Fitting a minibinder to an arginine-rich site on an Rrf2 family transcriptional regulator

This site on an Rrf2 family transcriptional regulator mixes charge with grease. Long, flexible arginines surround a small patch of valine and proline, with polar loops alongside. A binder has to cover the nonpolar surface while compensating any charged or polar group it takes out of water. The structures and effects described here all come from computation, and no experiment has checked them.

Target sequence: MMKTDGRLARMLHVLVHMGLLGGRETSERIAQMLNTNPVVVRRTLGALRESGIVVSEGGRGGGWKLIRSLDQITVLDVQRALVEGQMLPAPLSKDHPNCPVERASNAVLERAHCLAEAALRTAYSETTLAQIAETAVATK

Starting binder, a helical protein of 94 residues: GPPLSEDEQLDAFLERFRAFARRYGAQHPEARPLVEEILAHIDGYFNAFLEFSMDNPQLPETQELYAALDAQDWDAFDAALEKVFRRFMEELMQ

A model of the two together, with the target as the first chain:
Amino acid sequence: MMKTDGRLARMLHVLVHMGLLGGRETSERIAQMLNTNPVVVRRTLGALRESGIVVSEGGRGGGWKLIRSLDQITVLDVQRALVEGQMLPAPLSKDHPNCPVERASNAVLERAHCLAEAALRTAYSETTLAQIAETAVATK
Amino acid sequence: GPPLSEDEQLDAFLERFRAFARRYGAQHPEARPLVEEILAHIDGYFNAFLEFSMDNPQLPETQELYAALDAQDWDAFDAALEKVFRRFMEELMQ
């Protein structure tokens, strides 16, 4: 079970919904979508605001607006807004840092995780939120 | 005075989360390495805690937590937070 999958999937759901409904949504509606509270929505969407994907509107309680159209946002853009650093960090051993065997096994793990992460970044960079919206409308 | 702003409510929430993490570590020596990790990376673990609450909307303690936040009733908030935090720690230690 991947914890980052839940956050990414939640934000993709919210952003695509916003785009399909005119590019705006209230904190109250987003909180209902996420099973949470409007105050928590401000935190949850904060990273997307800092990355220039959404802007908050109004003062009290606020709403949210897409700054970029869905065809200009990739899944990778959303992933990078939510998490800095590696998506698949290698589980390296630190028991004996000067051991040549430990270094060799860590190098194998790090290479494998680098390759997997590169593949994931490529897949995410090739999918726009507009493509997700298009798929969702087609399967209604 | 006036009610806390949303930013002030978030700050209060985070600080109470941090305080409960410290108390949990003091009361549960087996959890101390995890608590140290949580405190060292507090923003990431707070995000994980919020996600945990979103995964568990049917729990009475999750509902109580957010009702107390809406009311800015910090005594009720602390009572609910303790319950949700305990479940979160149990999940992390599994």

At the start, the binder's first helix lies against the target's Val39, Arg42 and Arg43. Its third helix runs from the target's Arg43 past Val40 to Arg7 and Arg10, and its fourth meets Asn37. Every edit is made to the binder, and each design is built from and compared with the running best, initially this starting sequence.

Design 1 changes tyrosine 66 to phenylalanine, and predicted binding is weaker. In the fourth helix, Tyr66 rests against the target's Asn37 and Val40. Without its hydroxyl, the ring keeps Val40 but trades Asn37 for Thr36. A polar group may suit the edge of this target loop better than bare hydrocarbon.

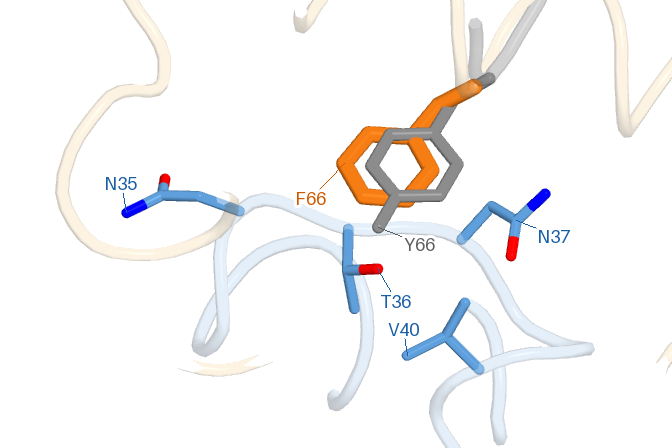
Tyrosine 66 to phenylalanine near the target's Thr36, Asn37 and Val40, with the old side chain gray, the new one orange and target residues blue. Only one of the repeated predictions is pictured each time, with dashes for its possible hydrogen bonds; the description keeps to bonds found in a majority of the models.

Design 2 combines glutamate 6 to aspartate with tyrosine 66 to phenylalanine. The predicted loss is large, and the model cannot place the binder reliably. Glu6, in the first helix, only grazes the target's Val39, Arg42 and Gly61. Shortening it may add to the cost of Phe66, though such faint contacts do not explain how.

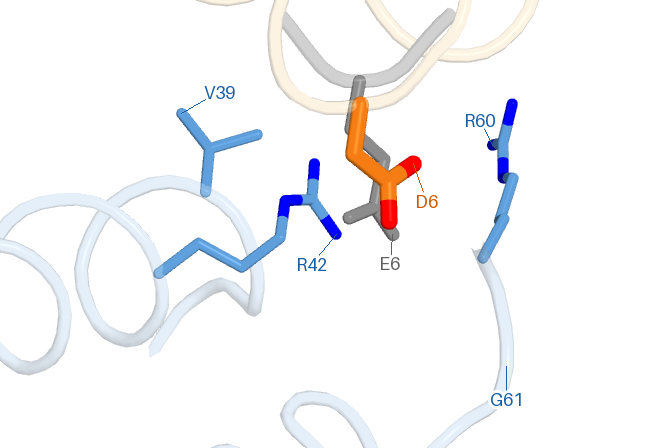
Glutamate 6 to aspartate, with the target's Val39, Arg42 and Gly61.

Design 3, aspartate 7 to glutamate with leucine 50 to phenylalanine, is less likely to bind, by the model. Asp7 forms a salt bridge with the target's Arg42, whereas the longer Glu7 finds no lasting partner. Phe50 covers the target's Val40 and Arg43 as leucine does, but the binder's Asp43 loses its backbone hydrogen bond to Arg43, and Leu69 leaves the target's Val39. Either the extra reach or the extra bulk could be responsible.

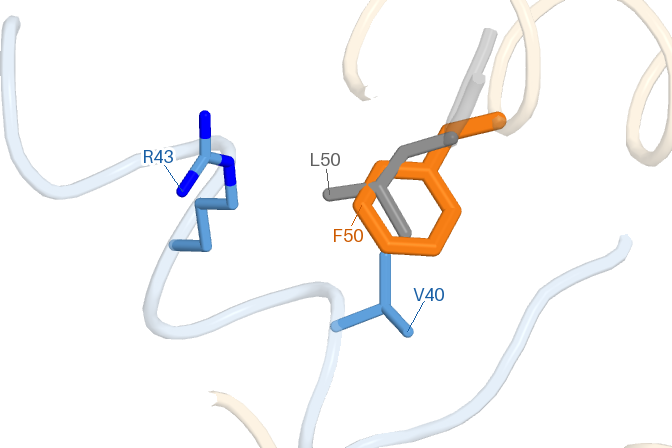
Leucine 50 to phenylalanine, with the target's Val40 and Arg43.

Design 4 takes glutamate 51 to arginine and tyrosine 66 to lysine. Predicted binding is much weaker, with no dependable arrangement of the complex. Glu51, in the third helix, lies against the target's Arg7 and pairs with Arg10. Both edits bring positive charge to an already positive surface, so repulsion is a plausible cause.

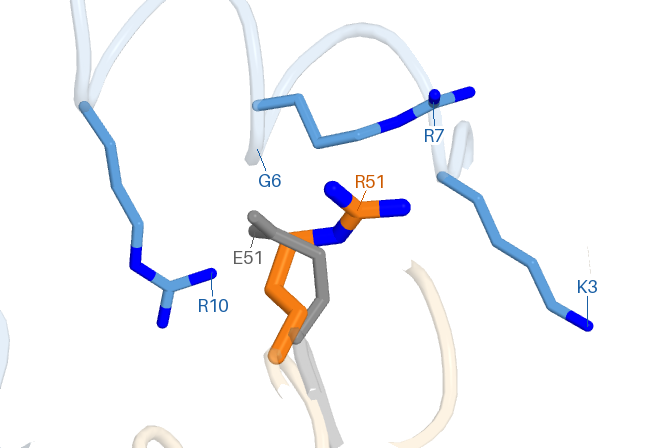
Glutamate 51 to arginine, laid onto the earlier design's pose near the target's Arg7 and Arg10.

Design 5 joins methionine 54 to glutamine with tyrosine 66 to phenylalanine, and is predicted to destabilize the complex severely. The binding geometry becomes uncertain. Met54 sits against the target's Arg10 and Thr36, where an amide may be harder to bury than a thioether. That could explain a loss deeper than with Phe66 alone.

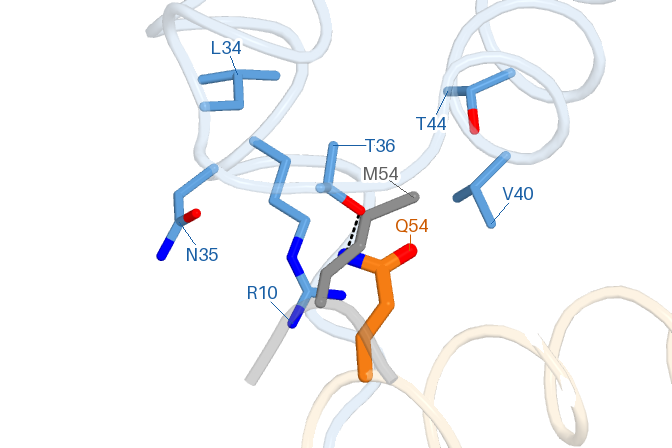
Methionine 54 to glutamine, with the target's Arg10, Leu34 and Thr36.

In design 6, phenylalanine 46 to valine and leucine 69 to aspartate bring a large predicted loss and no settled binding mode. Phe46 lies along the target's Arg43, and Leu69 covers its Asn37 and Val39. Valine offers less surface, while aspartate would put a charge against a nonpolar side chain. Their separate costs are unknown.

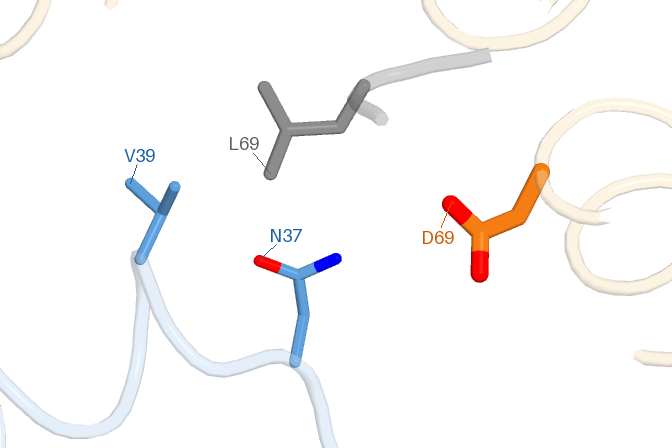
Leucine 69 to aspartate, laid onto the earlier design's pose beside the target's Asn37 and Val39.

Design 7 changes asparagine 47 to tyrosine and leucine 92 to aspartate. By the model it is far less likely to bind, and its placement is unresolved. Asn47 hydrogen-bonds to the target's Arg43, while Leu92, in the fifth helix, only brushes the target's Lys3. A large ring might crowd Arg43, but the new aspartate could also unsettle the binder's own helix.

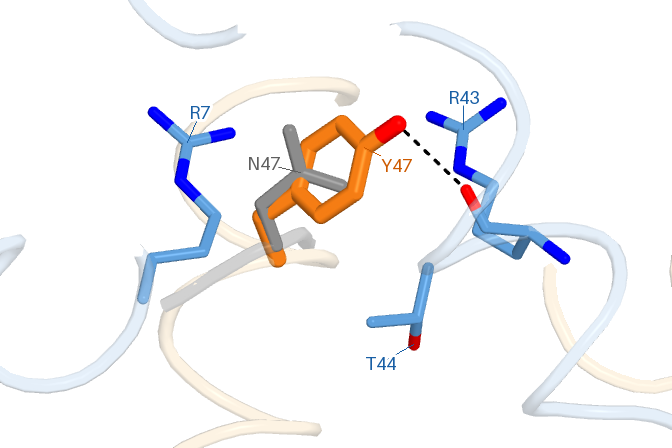
Asparagine 47 to tyrosine, with the target's Arg7, Arg43 and Thr44.

Design 8 makes glutamate 51 to tyrosine and tyrosine 66 to asparagine, leaving predicted binding about the same. Tyr51 gives up the salt bridge with the target's Arg10 and settles against Asp5, Arg7 and Thr44. Asn66 leaves the target's Val40 but touches Thr36 and makes a backbone hydrogen bond with Asn37. The binder's Met54 also reaches Thr44, while Leu69 loses Val39. The edits may each be neutral or may cancel, and neither is carried forward.

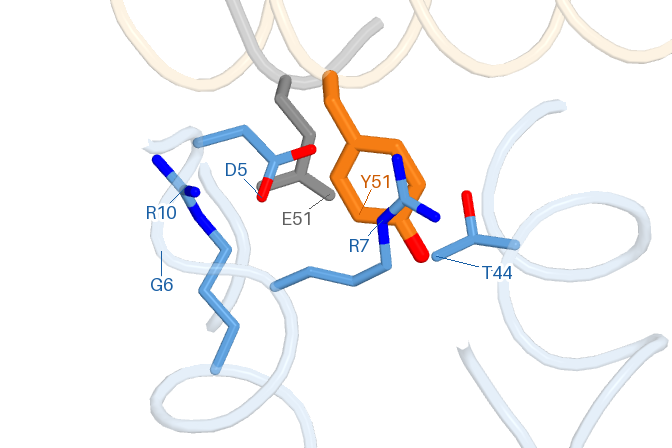
Glutamate 51 to tyrosine, with the target's Asp5, Arg7, Arg10 and Thr44.

Design 9 changes only aspartate 43 to valine, and predicted binding weakens sharply, with no trustworthy pose. The binder's Asp43 holds the target's Arg43 through a salt bridge and a backbone hydrogen bond. Valine cannot pair with that charge and is also a poor helix former, so both properties may contribute.

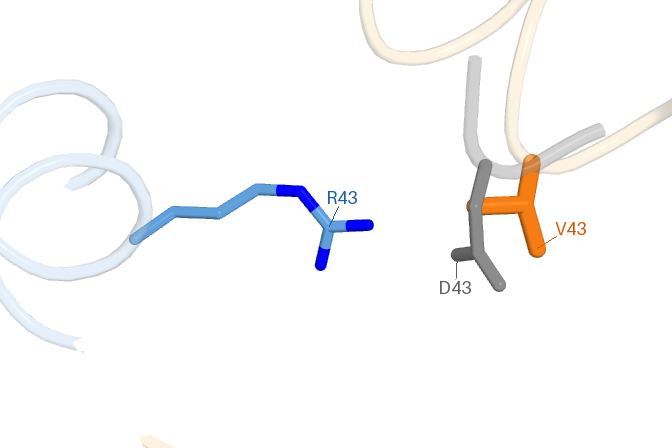
Aspartate 43 to valine, with the target's Arg43.

Design 10, proline 57 to glutamine, gives a predicted loss. From the loop after the third helix, Pro57 nestles against the target's Asn35, which glutamine only skims. The binder's Asn47 gains the target's Arg7, but Leu69 slips off Asn37. Proline's rigid ring probably helps keep the loop shaped for contact.

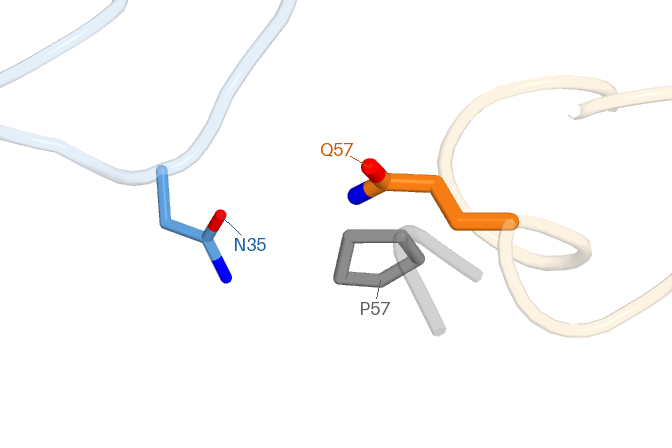
Proline 57 to glutamine, with the target's Asn35.

Design 11 changes phenylalanine 46 to asparagine and is much less likely to bind, by the model, which finds no convincing complex. The ring that lies along the target's Arg43 is gone. Together with the design carrying Val46, this suggests a need for a large nonpolar side chain, whether to support the arginine or the binder's own fold.

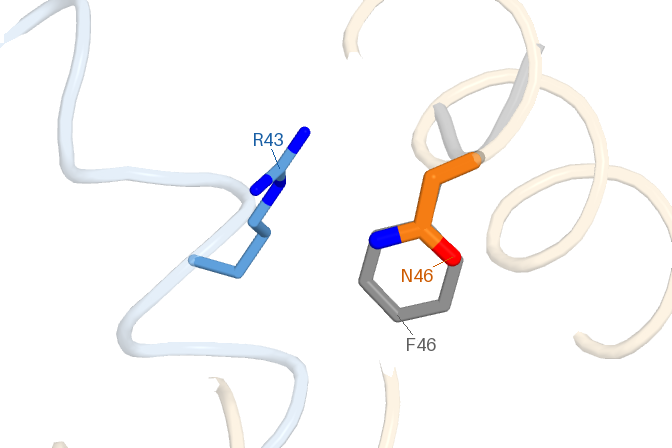
Phenylalanine 46 to asparagine, laid onto the earlier design's pose beside the target's Arg43.

Design 12 pairs glutamate 6 to lysine with proline 57 to glutamate. The complex is predicted to be greatly destabilized, and its geometry is in doubt. Lys6 would bring positive charge near the target's Arg42, and Glu57 removes the proline that meets the target's Asn35. Both could matter.

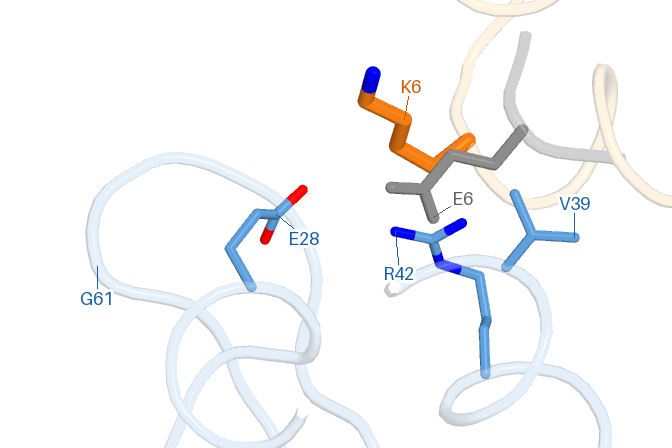
Glutamate 6 to lysine, with the target's Glu28, Val39 and Arg42.

Design 13 makes glutamate 6 to leucine and asparagine 47 to aspartate, and predicted binding is stronger. Where glutamate hardly touches, Leu6 fits against the target's Pro38 and Val39. Asp47 replaces a neutral hydrogen bond to the target's Arg43 with salt bridges to Arg43 and Arg7. The binder's Met54 adds contact with Val40 and a backbone hydrogen bond with Arg10, while Tyr66 leaves Val40 and Glu51 comes close to the target's like-charged Asp5. Both edits match their surroundings, so the credit cannot be divided. Both are carried forward in the new running best.

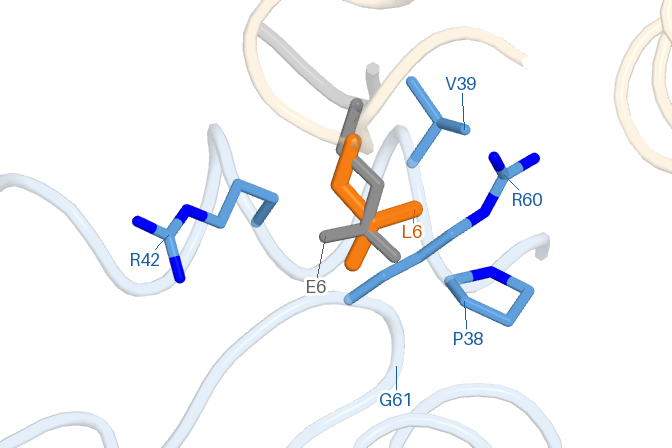
Glutamate 6 to leucine, with the target's Pro38, Val39 and Arg42.

Design 14 applies tyrosine 66 to phenylalanine to this new background, for a large predicted loss. Here Tyr66 hydrogen-bonds to the target's Thr36 and makes a backbone hydrogen bond with Asn37. Phe66 has neither bond and lies against Asn37 and Val40. The binder's Leu6, Pro57 and Leu69 also lose the target's Val39, Asn35 and Asn37, respectively. The hydroxyl appears to help position much of the interface, and the tolerated asparagine of design 8 also fits a preference for polar chemistry here.

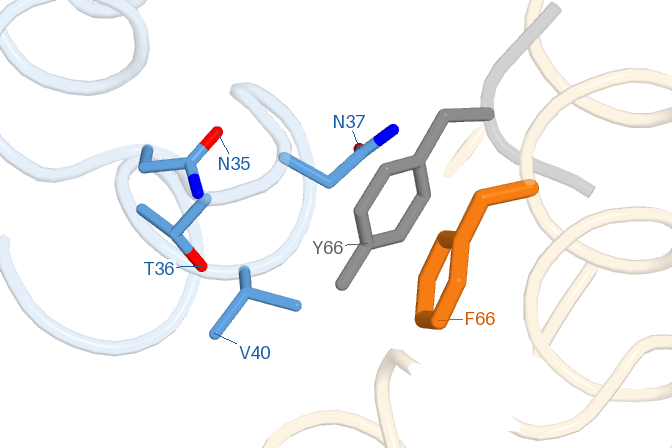
Tyrosine 66 to phenylalanine, with the target's Asn35, Thr36, Asn37 and Val40.

Design 15 changes glutamate 51 to tyrosine on its own and is predicted to stabilize the complex. Glu51 pairs with the target's Arg10 but sits near the negative Asp5. Tyr51 removes that conflict, stays against Asp5, Arg7 and Arg10, and reaches Thr44. These benefits seem to outweigh losing its salt bridge, along with the binder's Asp47 pairing with Arg7 and Met54 contact with Val40. In design 8, the accompanying edit or the different background may have hidden the benefit. Tyr51 joins the running best.

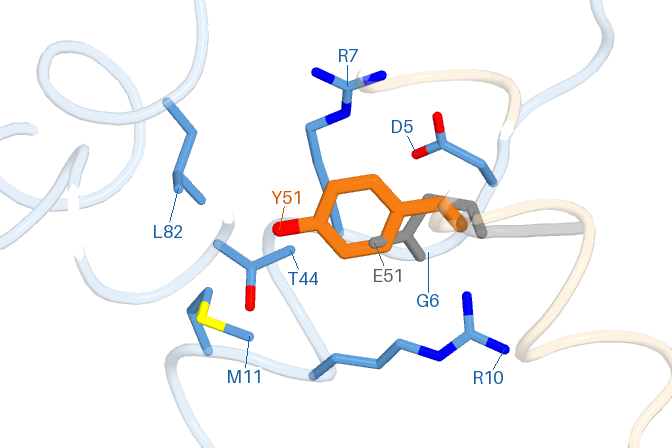
Glutamate 51 to tyrosine, with the target's Asp5, Arg7, Arg10 and Thr44.

Design 16 changes aspartate 7 to asparagine, and predicted binding is far weaker. The salt bridge with the target's Arg42 becomes a neutral hydrogen bond. Farther off, the binder's Tyr66 regains Val40 but loses its backbone hydrogen bond with Asn37. Since the shape hardly changes, the missing charge is the likely cause, and Glu7 in design 3 suggests that length matters too.

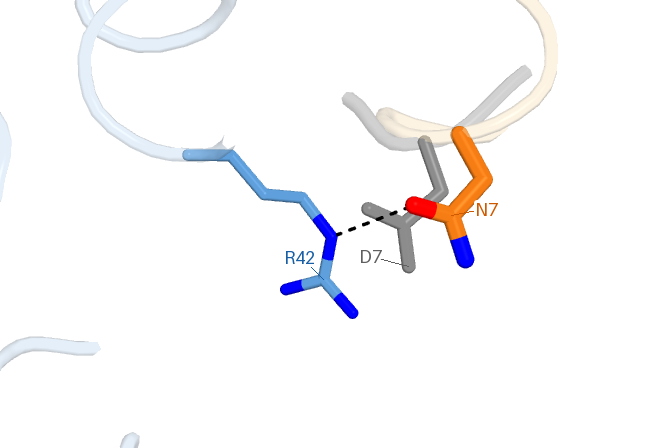
Aspartate 7 to asparagine, with the target's Arg42.

The best overall is design 15, carrying Leu6, Asp47 and Tyr51. Its modelled interface is confident, and its predicted binding is much stronger than that of the starting binder.

Final sequence: GPPLSLDEQLDAFLERFRAFARRYGAQHPEARPLVEEILAHIDGYFDAFLYFSMDNPQLPETQELYAALDAQDWDAFDAALEKVFRRFMEELMQ

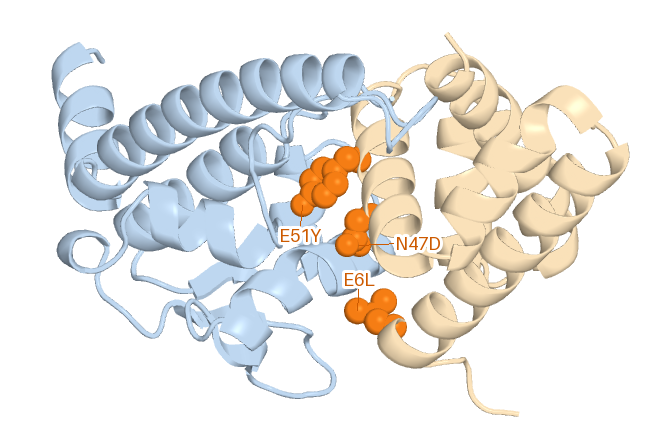
The whole final complex, with the target pale blue, the binder pale orange and the side chains that differ from the start as orange spheres.

For this target, the predictions favor well-placed acids facing its arginines: the binder's Asp7 at Arg42, Asp43 and Asp47 at Arg43, and Asp55 at Arg10. They favor nonpolar side chains over the target's Pro38, Val39, Val40 and the arginine stems, supplied by Leu6, Leu10, Phe46, Leu50, Met54 and Leu69, although of these only Phe46 is tested alone. The target's loop from Asn35 to Asn37 suits the binder's rigid Pro57 and hydrogen-bonding Tyr66. At binder position 51, where the target presents both charges, a neutral tyrosine is preferred to an acid. The predictions argue against neutralizing the binder's Asp7 or Asp43, shrinking Phe46, replacing Pro57 or removing the hydroxyl of Tyr66. On the less direct evidence of paired edits, they also argue against adding positive charge or making the nonpolar contacts polar.